# A nanobody against an Aeromicrobium polyketide cyclase

The starting design was a 121-residue nanobody, modelled lying across the strands of a polyketide cyclase from Aeromicrobium. All structures and binding outcomes here are computational predictions, a model's informed guesses rather than measured results.

Target sequence: MGQPPLESTTRISATPDEVWAAVSDVKAMPRRSPELVGMWLFGKPKVGRRGINLNRRKGFVWPTFSRVVQWKPPANDNGRGVFRFHVWPTNVDWSYEIEPADGGTRLTERRTALPNPSPSVRWTARLALGGADAHDAELCDGMDRTLAAIKSEIENVAQR

Starting nanobody: QVQLVETGGGLVQPGGSLRLSCAASGFISNAPLIGWARQVPGKGLEWVSYIFLESIIVYQDSVKGRFTISRDNAKSTVYLQMNSLKPEDTAVYYCATHEDDEGTGGFRLSWGQGTQVTVSS

This is the structural model for those sequences.
Amino acid sequence: MGQPPLESTTRISATPDEVWAAVSDVKAMPRRSPELVGMWLFGKPKVGRRGINLNRRKGFVWPTFSRVVQWKPPANDNGRGVFRFHVWPTNVDWSYEIEPADGGTRLTERRTALPNPSPSVRWTARLALGGADAHDAELCDGMDRTLAAIKSEIENVAQR
Amino acid sequence: QVQLVETGGGLVQPGGSLRLSCAASGFISNAPLIGWARQVPGKGLEWVSYIFLESIIVYQDSVKGRFTISRDNAKSTVYLQMNSLKPEDTAVYYCATHEDDEGTGGFRLSWGQGTQVTVSS
Repeated sequence: MGQPPLESTTRISATPDEVWAAVSDVKAMPRRSPELVGMWLFGKPKVGRRGINLNRRKGFVWPTFSRVVQWKPPANDNGRGVFRFHVWPTNVDWSYEIEPADGGTRLTERRTALPNPSPSVRWTARLALGGADAHDAELCDGMDRTLAAIKSEIENVAQR
Repeated sequence: QVQLVETGGGLVQPGGSLRLSCAASGFISNAPLIGWARQVPGKGLEWVSYIFLESIIVYQDSVKGRFTISRDNAKSTVYLQMNSLKPEDTAVYYCATHEDDEGTGGFRLSWGQGTQVTVSS
């Protein structure tokens, strides 16, 4: 049993499919997440697809690598959706979980730390340390801001 | 499996210049990441500059304006031009590239042996 995940949840006044279109557009994530400079997949999204992220904290910029581990559009499951990806070398999963809710859609962002990687990865893991020491409260705050940005973006378009 | 060989390090006075070269044994123009990291004495390993997704160039703030990364795809070689060198640039400089590896789930960096740069009067 791993550590409890960090999570943040918001309600968005939009359909599950509209929320999915926003969260599955990985190239849009940098404008929503304060520490993300860029996010790219090496091709069409599917389970197993690899990608790369560019991160910034203070004066340090570093890449991380990703692999899609769940890609479940809500159109295929009664409005329930999941986009999950594993990030190396930090050895964490990030996910966006969608479910229908009265008056819209509930969107949950979740960070799940996996069991420790092998000691041989520790040296290269320092390259991903430009903020890796952040306390859980700082991570949760960043997650809350990301969800708020996504919600605002979707709801501003819907209100026009 | 890509092999990387760094050359061009040496002893230089503050304000001087060096050009590092990284010769790769294979085709690198499509590598998702290739570039330079350094191991600073008494500190850790840190990125310096890299070419990302074939065309996006990143510099750390401490080297921006002084260092220039480039590559010659016909020669499978990556360069780091280092100008206005400072004592804090003293480090072992490593060339690194992403290499696909099923044993790590496709998450592997390959490294050269490193080349020493010493900036001292």

Residues are numbered sequentially along each chain, not by an antibody scheme. The binder's CDR2 loop covered a hydrophobic patch formed by target W40, I52 and L54. CDR1 met target F42, P63 and F65, while CDR3 reached F65, W88 and the positively charged R50 and R67. Binder framework residues L45, W47 and W111 rested against L127 in a target helix.

## CDR2, CDR3 and the target's strands

The first candidate carried L53A in CDR2 and G106K in CDR3, which the model said likely diminished binding. Binder L53 had nestled against target W40, F42 and I52, while G106 had only grazed R50. The mutant could not be placed reliably. Alanine may have left the patch underfilled, or lysine may have been repelled by the arginine.

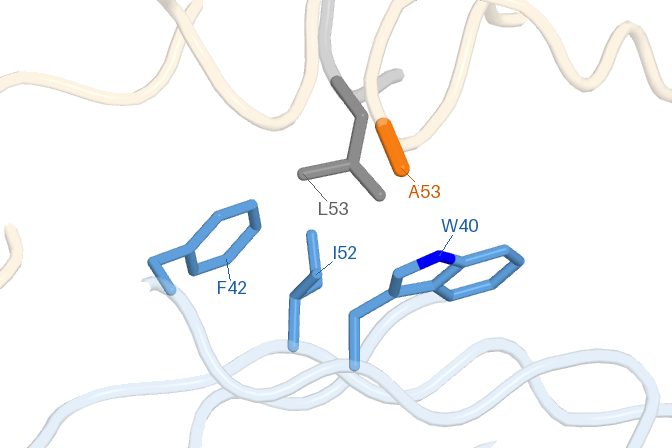
L53A near target W40, F42 and I52, with the old side chain gray, the new one orange and target residues blue. Dashes in these pictures mark polar contacts in a single prediction; some don't hold up in repeat predictions, and the text doesn't count them.

With H98V and E102D, both in CDR3, the binder was predicted to be poorer than the current lead, still the starting design. Binder H98 had leaned on target F65, and E102 had no steady partner. Again no dependable pose emerged, so contacts could not explain the result.

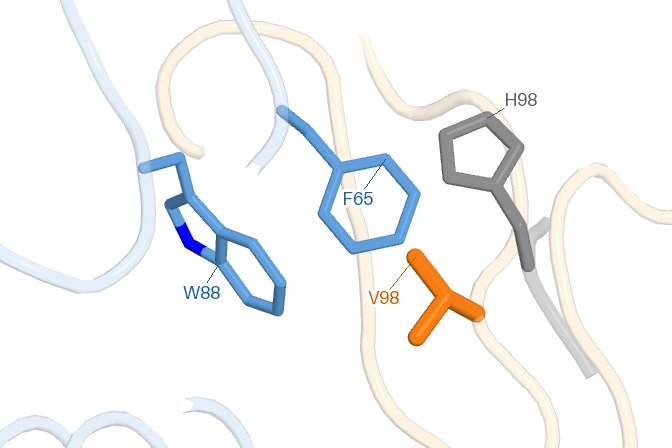
H98V beside target F65 and W88.

F52I in CDR2, with E102D and G103E in CDR3, appeared in the model to boost binding. Binder residue 52 kept target I52 and L54 but let go of W40 and P63. D102 formed a new salt bridge with target R50, while E103 found no partner. The charge pairing was a plausible source of the gain, though it was not isolated. This candidate became the current lead.

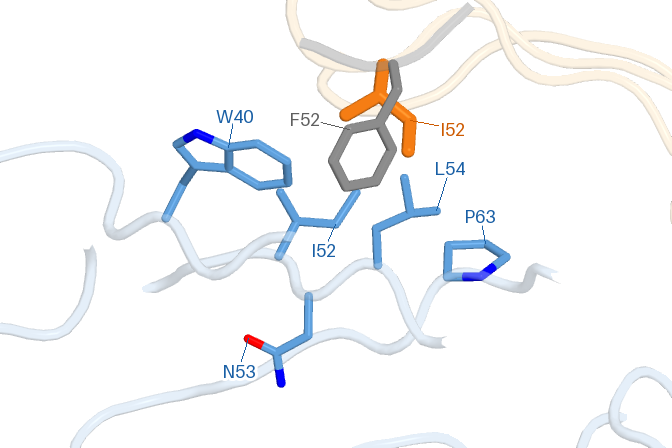
F52I among target W40, I52, N53, L54 and P63.

Once the binder took on P32V in CDR1 and E54R in CDR2, its predicted engagement was enhanced. Binder V32 kept proline's contact with target F42 and added I52, and L109 regained a hold on target W88. Valine may have fitted this oily surface better, although binder R54, without any steady contact, could have helped through its charge. Both mutations were carried forward.

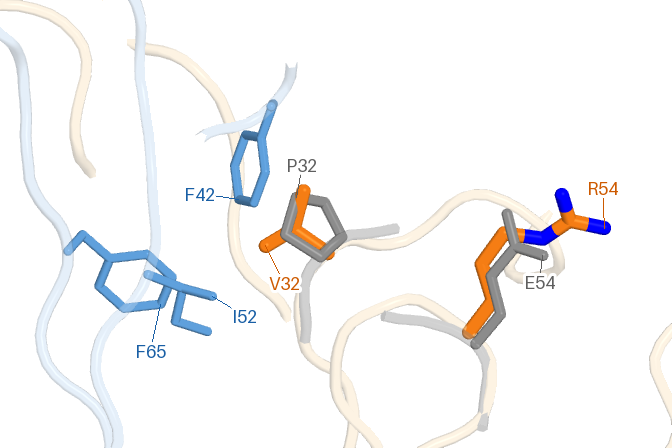
P32V and E54R, with target F42, I52 and F65.

## The loop edges and the F65–W88 surface

After A31I in CDR1 and T104I in CDR3, the binder showed a computed loss in affinity relative to the current lead. Neither position held the target before or after, so any effect was presumably indirect. Binder D100 and F107 picked up target F42, but G105 lost its backbone hydrogen bond to R67, and L53 slipped off target I52.

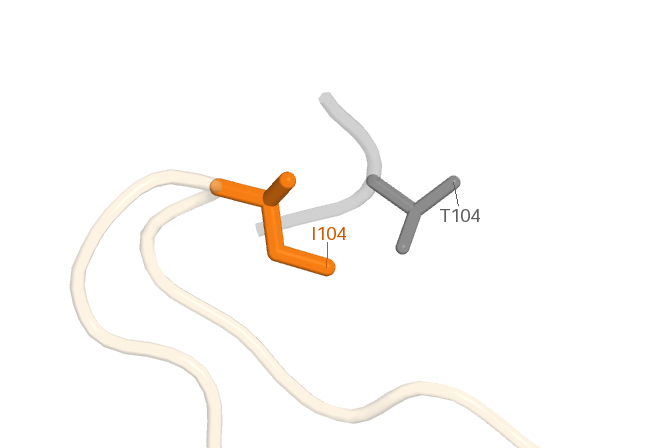
T104I, with the old binder laid onto the new pose and no target residue near enough to draw.

From what the model said, A31I, H98V and T104I together likely enhanced binding. The two isoleucines still had no steady contacts, but binder V98 touched target W88 as well as F65, and L109 reached T124. Only H98V separated this candidate from the previous one, so it earned the credit in this setting, probably because a compact nonpolar side chain suited the two aromatic rings. Its earlier pairing with E102D had fared worse, suggesting that context mattered. All three mutations entered the current lead.

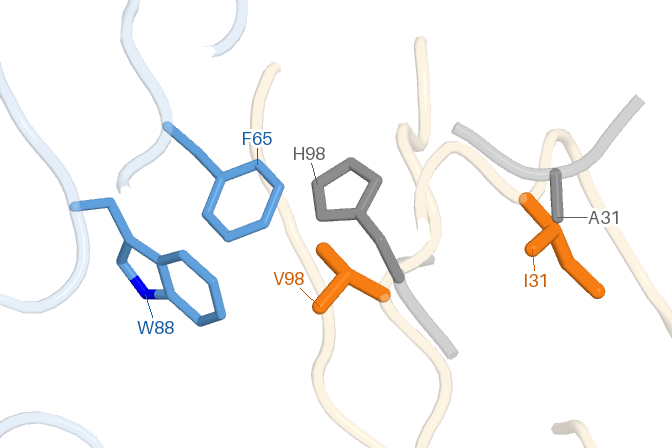
H98V and A31I, with target F65 and W88.

V98F, D102E and L109F, all in CDR3, were predicted to make a poorer binder than the current lead. Binder F98 kept both aromatic partners, and E102 kept the salt bridge. F109, however, traded target W88 for L127, and binder W111 lost L127. The bulkier rings may have displaced their neighbors.

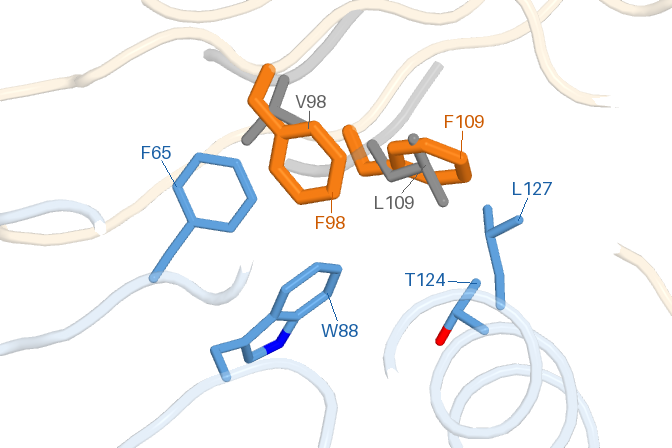
L109F and V98F near target F65, W88, T124 and L127.

In the prediction, V32P, V98F and G105D appeared to compromise binding severely. Binder P32 kept target F42 but lost F65, which valine had reached in the current lead. F98 held the same partners as V98, and D105 replaced glycine's backbone hydrogen bond to target R67 with a salt bridge. That new charge pair apparently could not offset looser packing, as binder W47 left target W62 and binder I52 left W40.

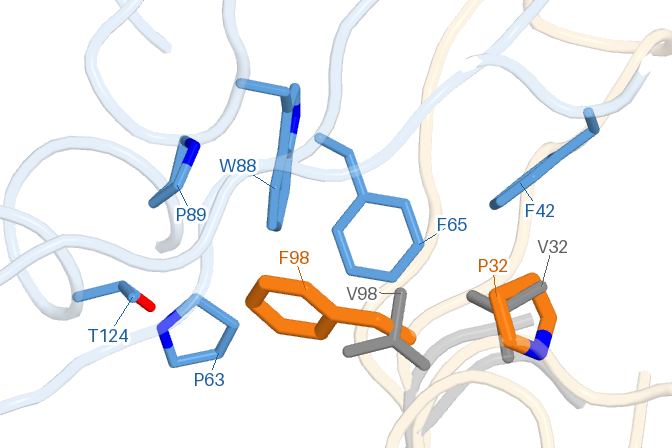
V98F and V32P, with target F42, P63, F65, W88, P89 and T124.

With just V98F and D102E, the binder's modelled engagement was greatly impaired. Binder F98 shifted from target W88 to T124, and E102 touched R50 without forming a salt bridge. The same pair had cost less alongside L109F, so that mutation may have cushioned the loss. All three candidates with F98 had trailed the lead, hinting that the ring was too large here, though it was never tested alone.

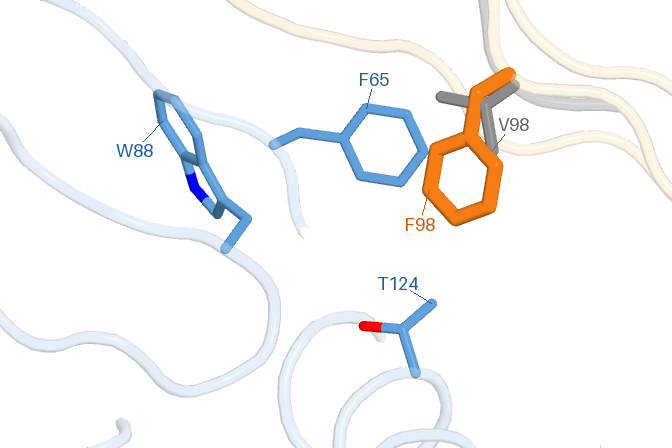
V98F beside target F65, W88 and T124.

## Around target P63, F65 and R50

After Y50F and I52D in CDR2 and L109S in CDR3, predicted affinity fell below the current lead's. Binder F50 still lay against target L54 and P63 but, lacking a hydroxyl, lost the hydrogen bond to V61's backbone. Binder D52, L53 and I56 all came away from target W40, and S109 lost T124. Placing a charge against a hydrophobic patch was probably costly.

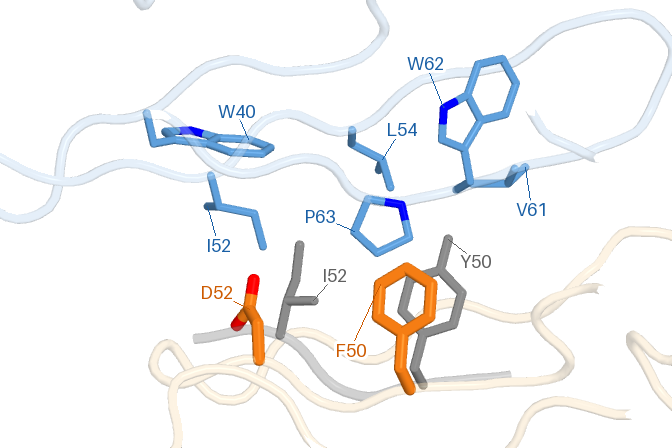
Y50F and I52D near target W40, I52, L54, V61, W62 and P63.

The model indicated that L33S in CDR1, with F107D and L109I in CDR3, likely diminished binding sharply. Binder L33 had covered target P63 and F65, L109 had met W88 and T124, and F107 had spanned F42, R50, F65, S66 and W88. No trustworthy pose remained to inspect, but replacing two central hydrophobic side chains with small polar ones plausibly removed the core of the interface.

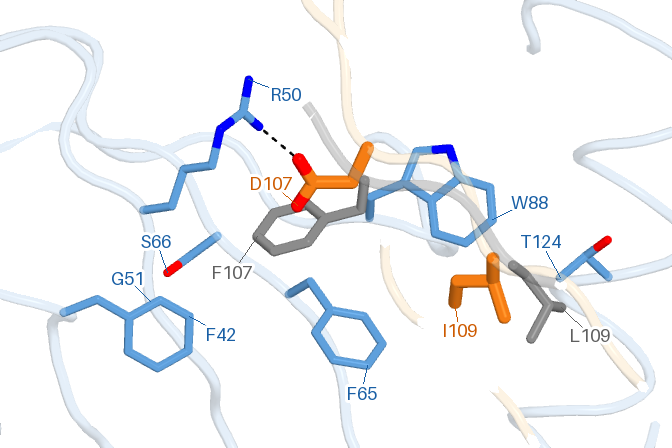
F107D and L109I, with target F42, R50, G51, F65, S66, W88 and T124.

L33P, Y50F and D100Y, one in each CDR, gave what was expected to be a far poorer binder than the current lead. Binder P33 exchanged target P63 for I52, F50 added W62 but again lacked the V61 hydrogen bond, and uncharged Y100 could not keep the salt bridge with R50. Losing two polar anchors may have compounded a proline's distortion of CDR1.

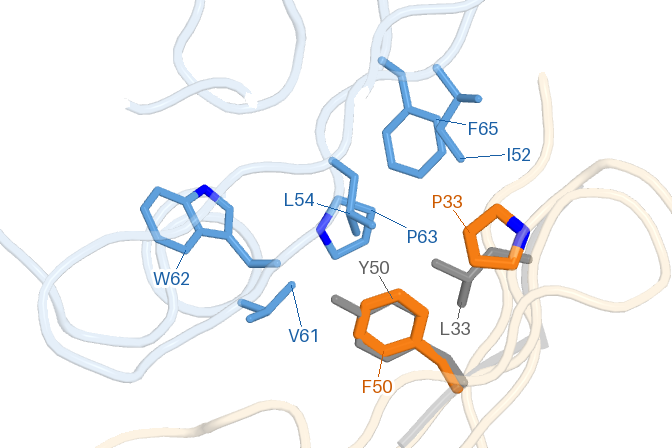
Y50F and L33P among target I52, L54, V61, W62, P63 and F65.

According to the model, I31A, V98T and G105N appeared to weaken binding. Binder residue 31 remained uninvolved, and T98 kept target F65 but lost W88. N105 retained the backbone bond to target R67 and added a hydrogen bond to R50, while binder D100 lost its packing against F42 and R50. Extra hydrogen bonds apparently did not repay the lost packing.

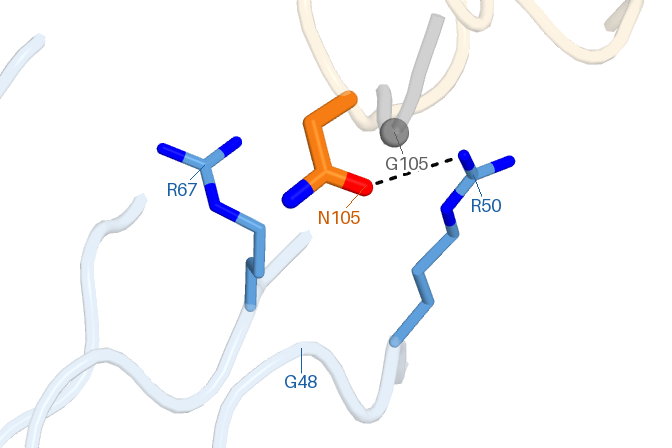
G105N near target G48, R50 and R67.

## CDR1, CDR2 and the W40 patch

When the binder took on V32L and L33I in CDR1, its predicted engagement was badly impaired. Both residues kept their partners, and I33 even added target I52. Next door, however, binder I52 and L53 lost target W40, and L53 also lost target I52. Even these conservative changes in shape seemed to push CDR2 off its patch.

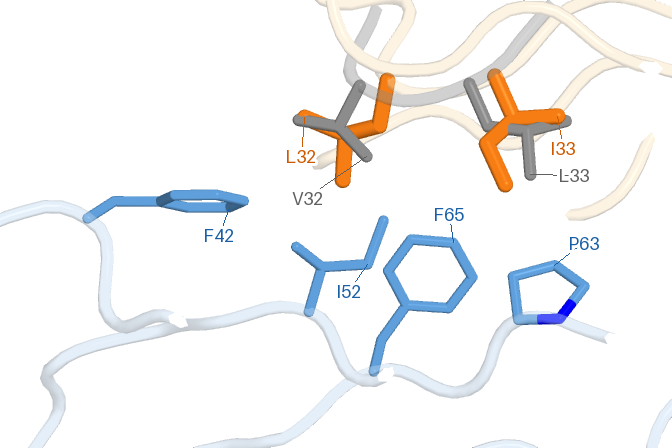
L33I and V32L against target F42, I52, P63 and F65.

After L53V in CDR2, with D101Y and R108W in CDR3, computed affinity dropped far below the current lead's. Binder V53 reached only target F42, giving up W40 and I52. Like the residues they replaced, Y101 and W108 merely brushed target R50 and W88, respectively. Together with the L53A candidate, this suggested that the patch needed leucine's reach.

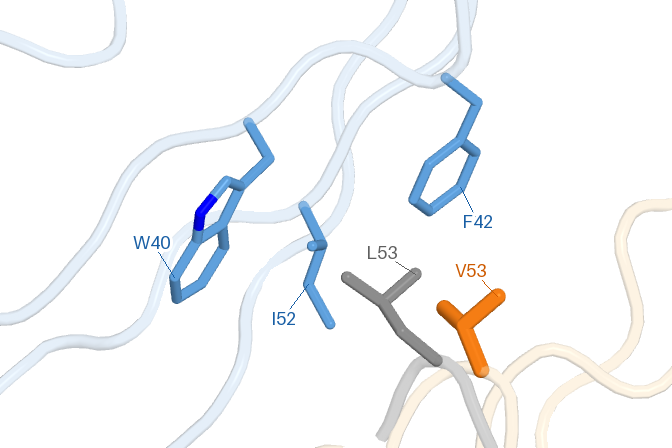
L53V beside target W40, F42 and I52.

From what the model said, L33Q in CDR1 and D102H in CDR3 likely diminished binding by a wide margin. Binder Q33 still touched target P63 and F65, but brought a polar amide to a nonpolar surface, and H102 lost the salt bridge with R50. Binder V32 also left target F42, while binder I52 and L53 left W40. Either mutation could have been responsible.

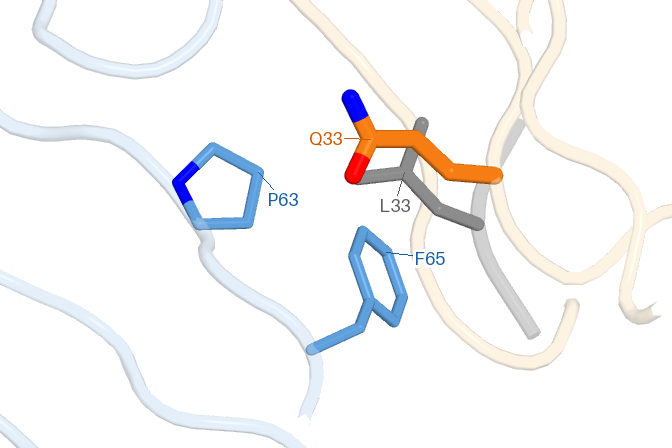
Close-up of L33Q with target P63 and F65.

S29F and I31A in CDR1, with I52L in CDR2, were predicted to produce a poorer binder than the current lead. Binder positions 29 and 31 made no steady contacts in either form. L52 kept target I52 but swapped W40 for L54. Losing the tryptophan may have mattered, though so small a rearrangement did not clearly explain the decline.

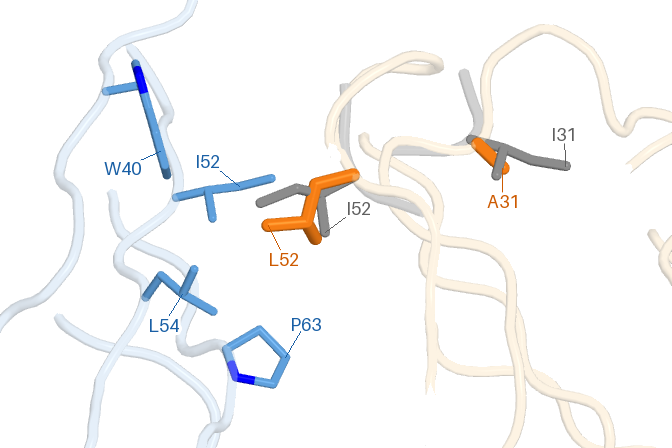
I52L and I31A, with target W40, I52, L54 and P63.

## What the target wants from a binder

The best design overall was the candidate that added A31I, H98V and T104I to the earlier P32V, F52I, E54R, E102D and G103E. It was predicted to bind far better than the starting design, with a confidently modelled interface.

Final nanobody: QVQLVETGGGLVQPGGSLRLSCAASGFISNIVLIGWARQVPGKGLEWVSYIILRSIIVYQDSVKGRFTISRDNAKSTVYLQMNSLKPEDTAVYYCATVEDDDEIGGFRLSWGQGTQVTVSS

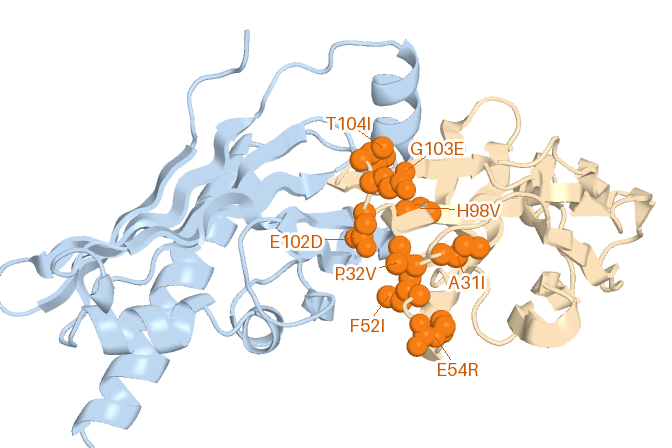
The final complex, with the target pale blue, the binder pale orange and side chains that differ from the start as orange spheres.

The predictions favored closely fitted hydrophobic side chains over the target's strands. Binder I52, L53 and I56 covered target W40, while V32 and L33 together met F42, P63 and F65. A compact V98 and an aromatic F107 shared target F65 and W88, with L109 alongside and the framework resting on L127. The favored polar anchors were binder Y50's hydroxyl for the V61 backbone, aspartates at 100 and 102 for R50, and G105's backbone for R67.

Because mutations always came in groups, most single-position preferences remained inferences. Still, the predictions argued against shortening binder L53, replacing L33, enlarging V32 or V98, putting polar side chains at 52, 98 or 107, and removing the charges facing target R50. New contacts counted for little when the surrounding packing came loose.